The target was a zinc finger DksA/TraR C4-type domain-containing protein from an unclassified Marinomonas.

Target sequence: MPYSPTNLSLTRNLKIARFKHLISRAEARLLDNYKERLDRLQQIKQEQKNNTLRNEVIEECQKSEILALEAVQYAIGRLQEDDYGLCQTCHRPIDEKRLTILPDIKHCFDCSH

Starting antibody Fv: VH: QVQLKESGPGLVAPSQSLSITCTVSGFSGLFYIVNWVRQPPGKGLEWLGMIDSFDVTEYNSALKSRLSISKDNSKSQVFLKMNSLHTDDTARYYCARNFKLFPKYWGQGTTLTVSS VL: DIQMTQSPASLSASVGETVTITCRASGNIDDKLAWYQQKQGKSPQLLVYYASTLADGVPSRFSGSGSGTQYSLKINSLQPEDFGSYYCQHGGFLLSTFGGGTKLEIK

Predicted starting complex, target first:
């Protein structure tokens, strides 16, 4: 992010005022997803200990859950960015309804194709 | 503004246990990861472990048998406990909170000297 | 476990020069790599995350690049405040590994 303390600070203040409730709901939904993924990963580890699945299947499932957990961590971090809710291409506000459904999207409809 | 501050005993004898407290302020989110990282004098950074909002922990495999990380959400505190101290454990100890996958918000660190 | 090999261990340069520090992972880390600056007596400061994204407030003379197992931090037009130690770090779910560090000294 290029340094521009006046413009960046104003954008952050508008983001906080405009999207405060959206950000809180988005974080709660991401936490639910994180918890579900954690539980799934623990089940896979238990099945590995019980030797009830083939090793190749276990490794693929673990990798998939770890990648999903990392994506949720990344998305939660984005909620704290000063430009959250702005299209990363055109810098205009992303539609609030889209952000409500997909809180981690990066681009407005026009820039996303 | 997120701030972290470590507090610990400063000087401890070998074979004793360490307890360091990380106090977190200025944070209101529901999810976090806090890391413990140490740095011996004149040496590099060494990750010790982490704890998340759901009390999931992970530790540096070389040190795992001696480490315990816990937290008290009501006090906004995270604790590092290390048993069976050696002089090699002399270091500056940091707590650091993640931004995305990476520690971003660091405390100033607290120095532990292990000496007889 | 992924191991991070950072080079060089130390580097001398003059103000105005351009330097590059490298970090090699023992396996593919999919750009899950950060760079930190640590000035003497201070805590580490995040410079770059996810291989190439500058953290807020970091001057544009810093840039990160690389993919897979090979990553670099480039500092263009060194300033007096850029001297100190630099660390790469692989981050992921329930893991963190630092490189050995690079001490950047004034020539």
């Amino acid at each position: 992010m290029p340094y521009s303390p006046t413009n960046l600070s104003l954008t952050r203040n508008l983001k906080i005022a405009r999207f405060k409730h959206l950000i809180s709901r988005a974080e709660a939904r991401l936490l639910d997803n994180y918890k579900e993924r954690l539980d799934r990963l623990q089940q896979i580890k238990q099945e590995q200990k019980n030797n009830t699945l083939r090793n190749e299947v276990i490794e693929e499932c673990q990798k998939s859950e770890i990648l999903a957990l990392e994506a949720v961590q990344y998305a939660i971090g984005r909620l704290q960015e000063d430009d959250y809710g702005l299209c990363q291409t055109c810098h205009r506000p992303i539609d609030e309804k889209r952000l409500t459904i997909l809180p981690d999207i990066k681009h407005c409809f026009d820039c996303s194709h | 503004q997120v701030q972290l501050k470590e507090s610990g005993p400063g000087l401890v004898a070998p074979s004793q246990s360490l307890s360091i407290t990380c106090t977190v302020s200025g944070f209101s989110g529901l999810f976090y990861i806090v890391n413990w990282v140490r740095q011996p004098p004149g040496k590099g950074l060494e990750w010790l472990g982490m704890i998340d909002s759901f009390d999931v922990t992970e530790y540096n495999s070389a040190l795992k048998s001696r480490l315990s990380i816990s937290k008290d959400n009501s006090k906004s505190q995270v604790f590092l406990k290390m048993n069976s101290l050696h002089t090699d454990d002399t270091a500056r100890y940091y707590c650091a909170r993640n931004f995305k996958l990476f520690p971003k918000y660091w405390g100033q660190g607290t120095t532990l000297t292990v000496s007889s | 476990d992924i191991q991070m090999t950072q080079s060089p261990a130390s580097l001398s340069a003059s103000v105005g020069e351009t330097v590059t520090i490298t970090c090699r992972a023992s396996g593919n880390i999919d750009d899950k790599l950060a760079w930190y600056q640590q000035k003497q007596g201070k805590s580490p400061q995040l410079l770059v995350y996810y291989a190439s994204t500058l953290a807020d407030g970091v001057p544009s003379r810093f840039s990160g690049s690389g993919s897979g197992t090979q990553y670099s931090l480039k500092i263009n037009s060194l300033q007096p405040e850029d001297f100190g130690s630099y660390y790469c770090q692989h981050g992921g779910f329930l893991l963190s590994t630092f490189g050995g560090g690079t001490k950047l000294e004034i020539k």

All structures and binding outcomes here were predicted by computer, not measured.

The first mutant, H:L30K/H:D52N/H:F99H/L:G92S, raised predicted binding over the starting antibody. (H: and L: mark its heavy and light chains, each numbered sequentially; target residues have no prefix.) In CDR-H3, H:H99 lay against G77 and E81 as the phenylalanine had, but its polar ring added a hydrogen bond to E81, a plausible source of the gain. H:K30 and H:N52 preserved the contacts of their predecessors, L:S92 only grazed E70, and H:L101 slipped off Q73. This mutant became the template.

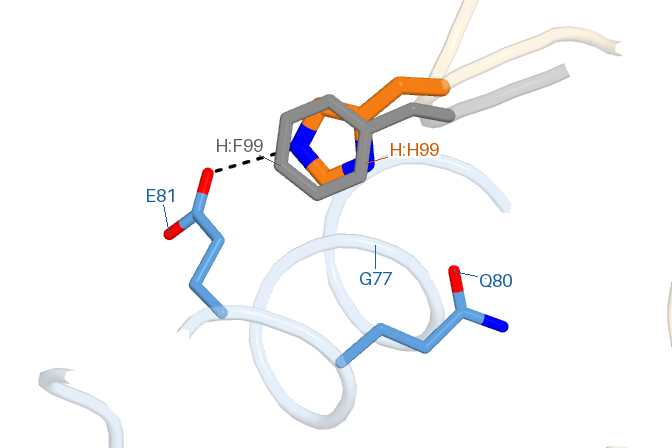
H:F99H beside G77, Q80 and E81, with the old side chain gray, the new one orange and target residues blue. Here and below, any dashes link polar atoms that lie close in one sampled model; the text counts only contacts that most of the models share.

Next came H:G29L/L:S92P/L:F93E, which appeared to impair modeled binding severely. No reliable pose emerged. In the template, L:F93 of CDR-L3 rested on Y34, L38, L41, I66, L69 and E70. Glutamate there would bring a negative charge to a greasy patch bordered by an acid, while proline may have distorted the loop.

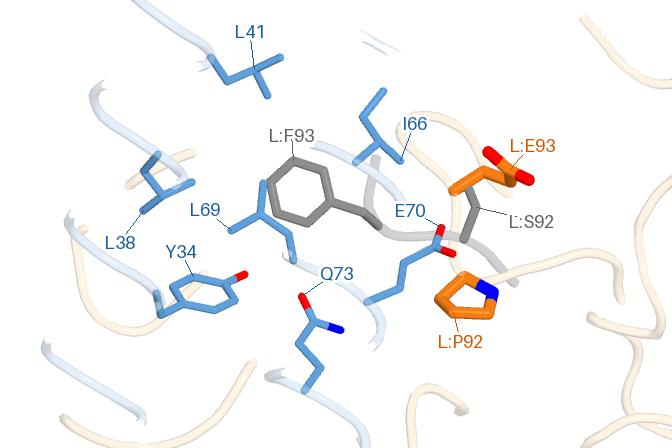
L:F93E and L:S92P laid onto the template's pose, near Y34, L38, L41, I66, L69 and E70.

In the H:K30R/H:K100G/H:L101R/L:F93I mutant, predicted recognition of the target was about unchanged. The pose shifted, with L:I93 leaving the hydrophobic patch for Q73 and Y74, and H:R30 losing the backbone hydrogen bond to E27. Removing H:K100 broke its salt bridge with E81, but H:R101 took over that pairing and hydrogen-bonded to Y74, despite lying near the like-charged R78. Gains and losses may have canceled, and the template was kept.

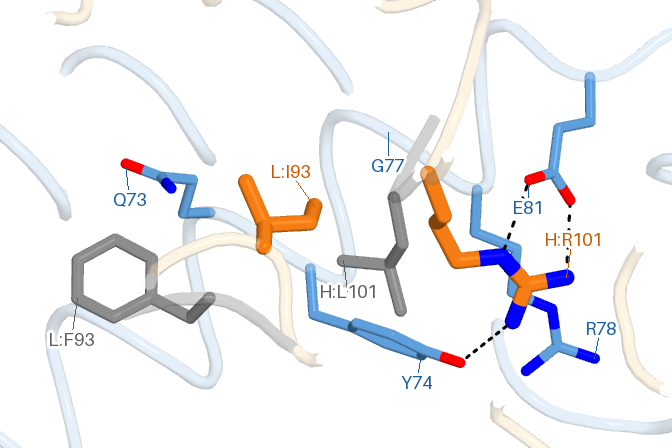
L:F93I and H:L101R near Q73, Y74, G77, R78 and E81, with the old binder laid onto the new pose.

H:F31Y/L:K32S/L:Y49P/L:S92G sent computed binding far below the template's. In CDR-H1, H:Y31 retained the packing on L31, Y34, Q73 and I76 and added hydrogen bonds to Y34 and Q73. However, L:S32 gave up the CDR-L1 salt bridge to E70. That loss, or strain from a framework proline at L:49, may have outweighed the new bonds.

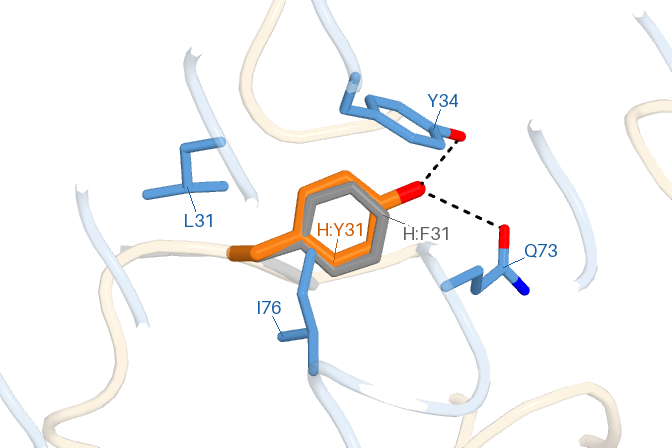
H:F31Y among L31, Y34, Q73 and I76.

Modeling H:F27N/H:F31W/H:H99Y/L:S92Y suggested greatly impaired binding. H:W31 touched the same residues as the phenylalanine, but the pose moved. H:Y99 lost the hold on G77 and E81, H:K100 came off Y74 and G77, and neither H:N27 nor L:Y92 made a lasting contact. The larger rings may have pushed the antibody out of register.

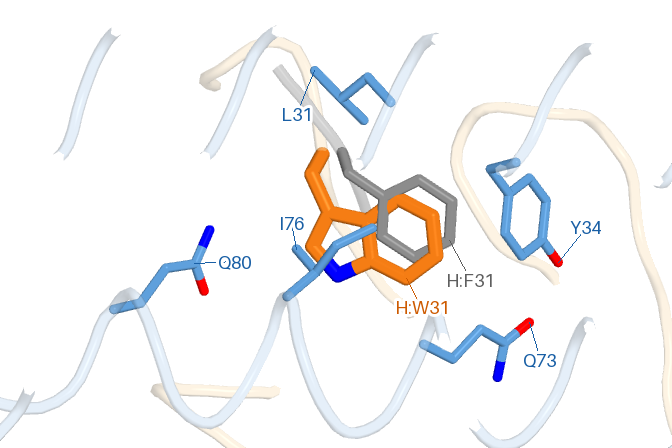
H:F31W with L31, Y34, Q73, I76 and Q80.

With H:K30L/H:H99F/L:S92G/L:F93I, predicted recognition was much poorer. The complex was too uncertain to interpret. These mutations undid most of the first mutant, including the histidine that bonded to E81, and shrank the ring at L:93. Since L:F93I had been tolerated in different company, its cost probably depended on the rest of the interface.

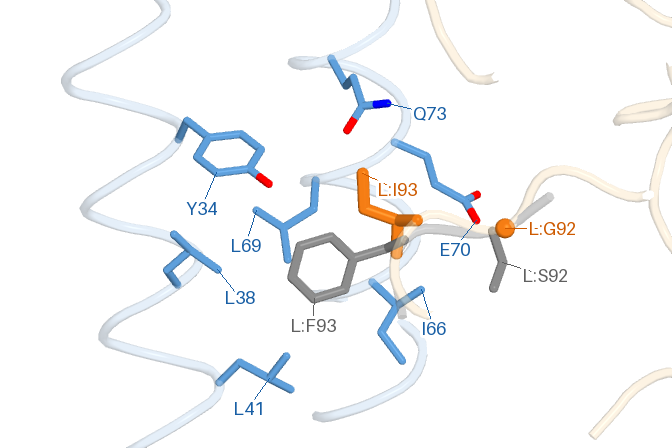
L:F93I and L:S92G near Y34, L38, L41, I66, L69 and E70.

H:F31Y/L:Y49G/L:Y50S/L:F93N lowered predicted binding relative to the template. H:Y31 again hydrogen-bonded to Y34, but L:S50 in CDR-L2 no longer reached Y74. L:N93 kept the backbone hydrogen bond to E70, yet its small polar side chain packed only on I66. Reduced cover of the target's nonpolar surface was a likely cost, even though H:L101 gained contact with Q73 and Y74.

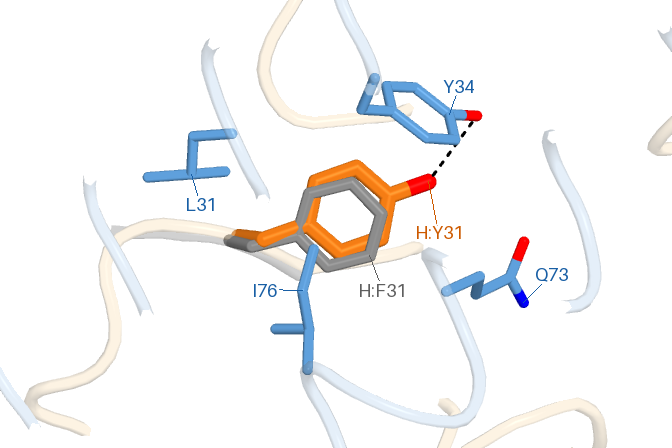
H:F31Y against L31, Y34, Q73 and I76.

The model of H:G29A/H:V56D/L:F93W pointed to a steep loss of binding. Without a trustworthy pose, the cause remained open. H:V56 in CDR-H2 had rested on L38, a poor partner for a charged aspartate. Replacing the flexible H:G29 or enlarging L:F93 could also have contributed.

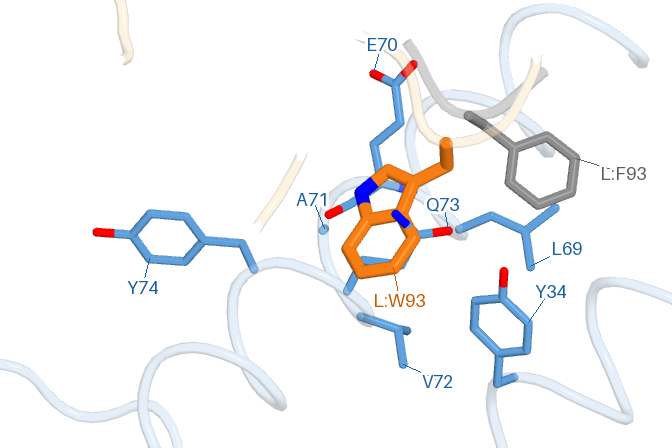
L:F93W laid onto the template's pose, near Y34, L69, E70, Q73 and Y74.

In the H:I33V/H:V34I/H:V56Y mutant, predicted recognition was better. Where valine had touched only L38, H:Y56 extended to Q42 and hydrogen-bonded to K45. Nearby, H:E58 formed a salt bridge with K45, while L:L94 settled on I66 and H:K100 gained a backbone hydrogen bond to Q73. H:K30 lost its bond to E27. With H:V33 only brushing Q73 and H:I34 making no steady contact, tyrosine's reach was the likeliest explanation, though it was not tested alone. This mutant became the new template.

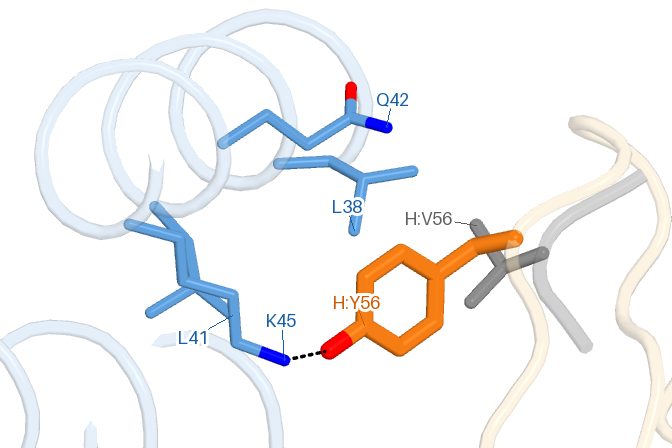
H:V56Y alongside L38, L41, Q42 and K45.

H:R97N/L:K32Q/L:F93W/L:L94Y brought computed binding down from that template. L:W93 covered the hydrophobic patch and added hydrogen bonds to Y34 and Q73, and L:Y94 stayed on I66. But neutral L:Q32 reduced the E70 salt bridge to a hydrogen bond, and H:L101 lost touch with E70. Weaker pairing there may have been responsible, as may the removal of H:R97, which scarcely met the target but could have supported CDR-H3.

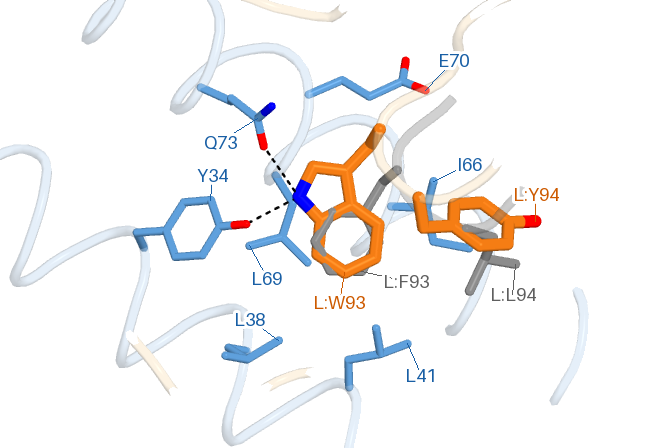
L:F93W and L:L94Y with Y34, L38, L41, I66, L69, E70 and Q73.

H:G29R/H:F54V/H:Y56R/L:Y50H appeared in the model to weaken binding sharply. H:R29 gained a salt bridge to E27, and L:H50 remained on Y74. In CDR-H2, however, H:F54 had spanned L31, Y34, K35 and L38, whereas valine reached only Y34 and K35. H:R56 kept L38 but lost Q42 and K45, and the H:E58 salt bridge disappeared. Thinner packing and a positive charge near K45 were plausible causes.

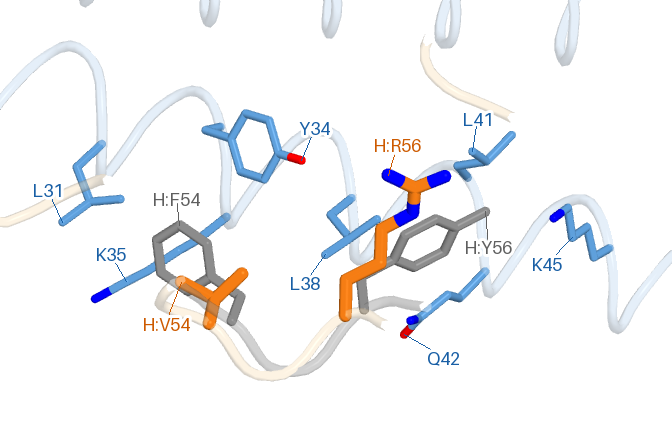
H:F54V and H:Y56R facing L31, Y34, K35, L38, Q42 and K45.

For H:F31L/H:V33A/H:N52I/H:F54K, predicted recognition was far poorer. The antibody found no convincing placement. The mutations removed both heavy-chain rings that had packed on L31 and Y34, along with the H:N52 hydrogen bond to Y34. Lysine at H:54 would also have faced K35, so several losses probably converged on one helix.

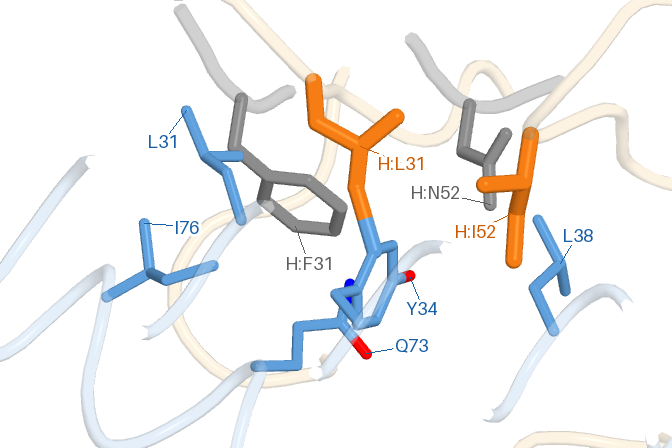
H:F31L and H:N52I near L31, Y34, L38, Q73 and I76.

H:F31I/H:Y56Q/L:S92K/L:F93L cut predicted binding heavily. Here too the pose was unreliable. Isoleucine and leucine are hydrophobic, but lack the broad, flat faces with which H:F31 and L:F93 had covered the target's helices. Glutamine likewise removed the ring that had lain on L38 and Q42. The combined loss of aromatic surface may have been too great.

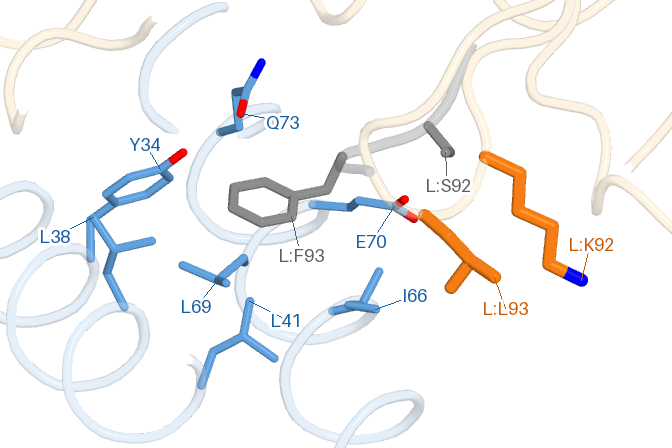
L:F93L and L:S92K laid onto the template's pose, near L38, L41, I66, L69 and E70.

When H:F31D/H:F54Y/L:Y49A/L:F93I was modeled, binding appeared badly impaired. H:D31 hydrogen-bonded to Q73 but lost Y34, and put a charge beside L31 and I76. H:Y54 and H:K30 both came away from L31, while L:I93 no longer reached L38, L41 or I66. The polar gain seemed a poor trade for so much hydrophobic packing.

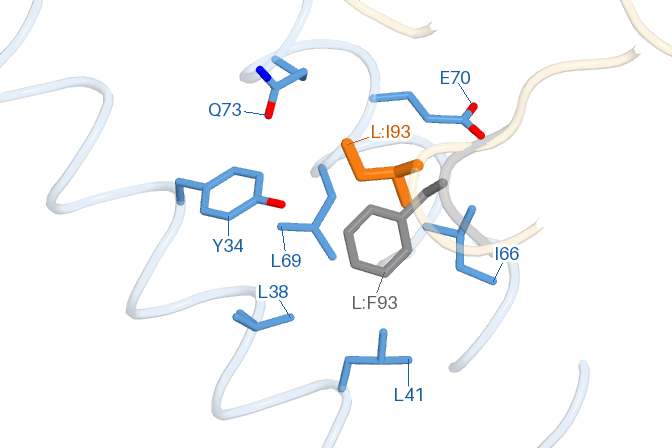
L:F93I with Y34, L38, L41, I66, L69, E70 and Q73.

In the H:F31Y/L:K32A/L:L94R mutant, predicted recognition was much worse. No dependable pose was available to explain it. Alanine could not replace the L:K32 salt bridge to E70, and arginine brought a charge to where L:L94 had met I66. H:F31Y had again appeared only alongside other potentially costly mutations, leaving its own effect unresolved.

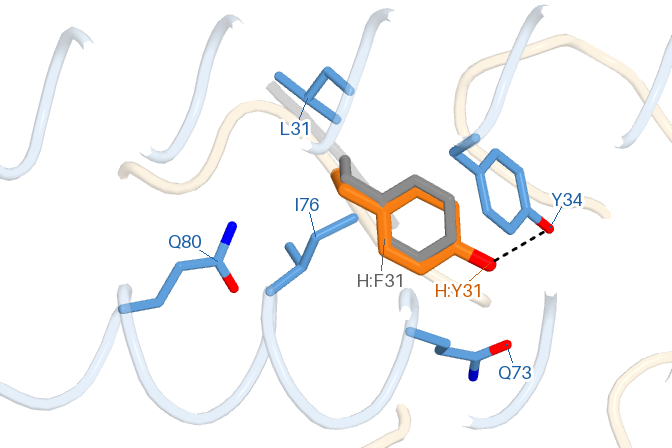
H:F31Y near L31, Y34, Q73, I76 and Q80.

The best design overall was therefore the template carrying H:L30K/H:I33V/H:V34I/H:D52N/H:V56Y/H:F99H/L:G92S. Its predicted binding was far better than the starting antibody's, with moderate confidence in the modeled interface.

Final sequence: VH: QVQLKESGPGLVAPSQSLSITCTVSGFSGKFYVINWVRQPPGKGLEWLGMINSFDYTEYNSALKSRLSISKDNSKSQVFLKMNSLHTDDTARYYCARNHKLFPKYWGQGTTLTVSS VL: DIQMTQSPASLSASVGETVTITCRASGNIDDKLAWYQQKQGKSPQLLVYYASTLADGVPSRFSGSGSGTQYSLKINSLQPEDFGSYYCQHGSFLLSTFGGGTKLEIK

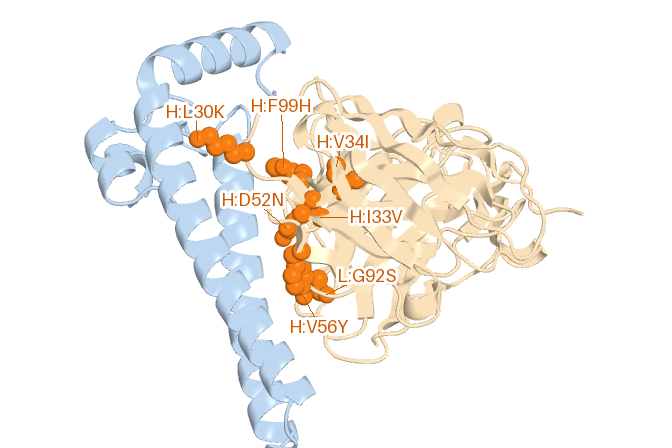
The whole final complex, with the target pale blue, the antibody pale orange and side chains that differ from the start as orange spheres.

Although no mutation was tested alone, the predictions favored aromatic rings over the target's exposed hydrophobic helix faces. Phenylalanine suited H:31 against L31, Y34 and I76, H:54 against L31, Y34 and L38, and L:93 against L38, L41, I66 and L69. Tyrosine at H:56 extended that cover to Q42 and bonded to K45, with L:Y50 on Y74 and L:L94 on I66 filling out the edges.

Around this core, the predictions favored complementary polar partners: lysine at L:32 for E70, histidine at H:99 and a nearby positive side chain such as H:K100 for E81, H:E58 for K45, and H:N52 for Y34. They generally disfavored shrinking the central rings, placing charges on the nonpolar patches, or giving up the E70 salt bridge. Extra hydrogen bonds did not rescue mutants that made those sacrifices.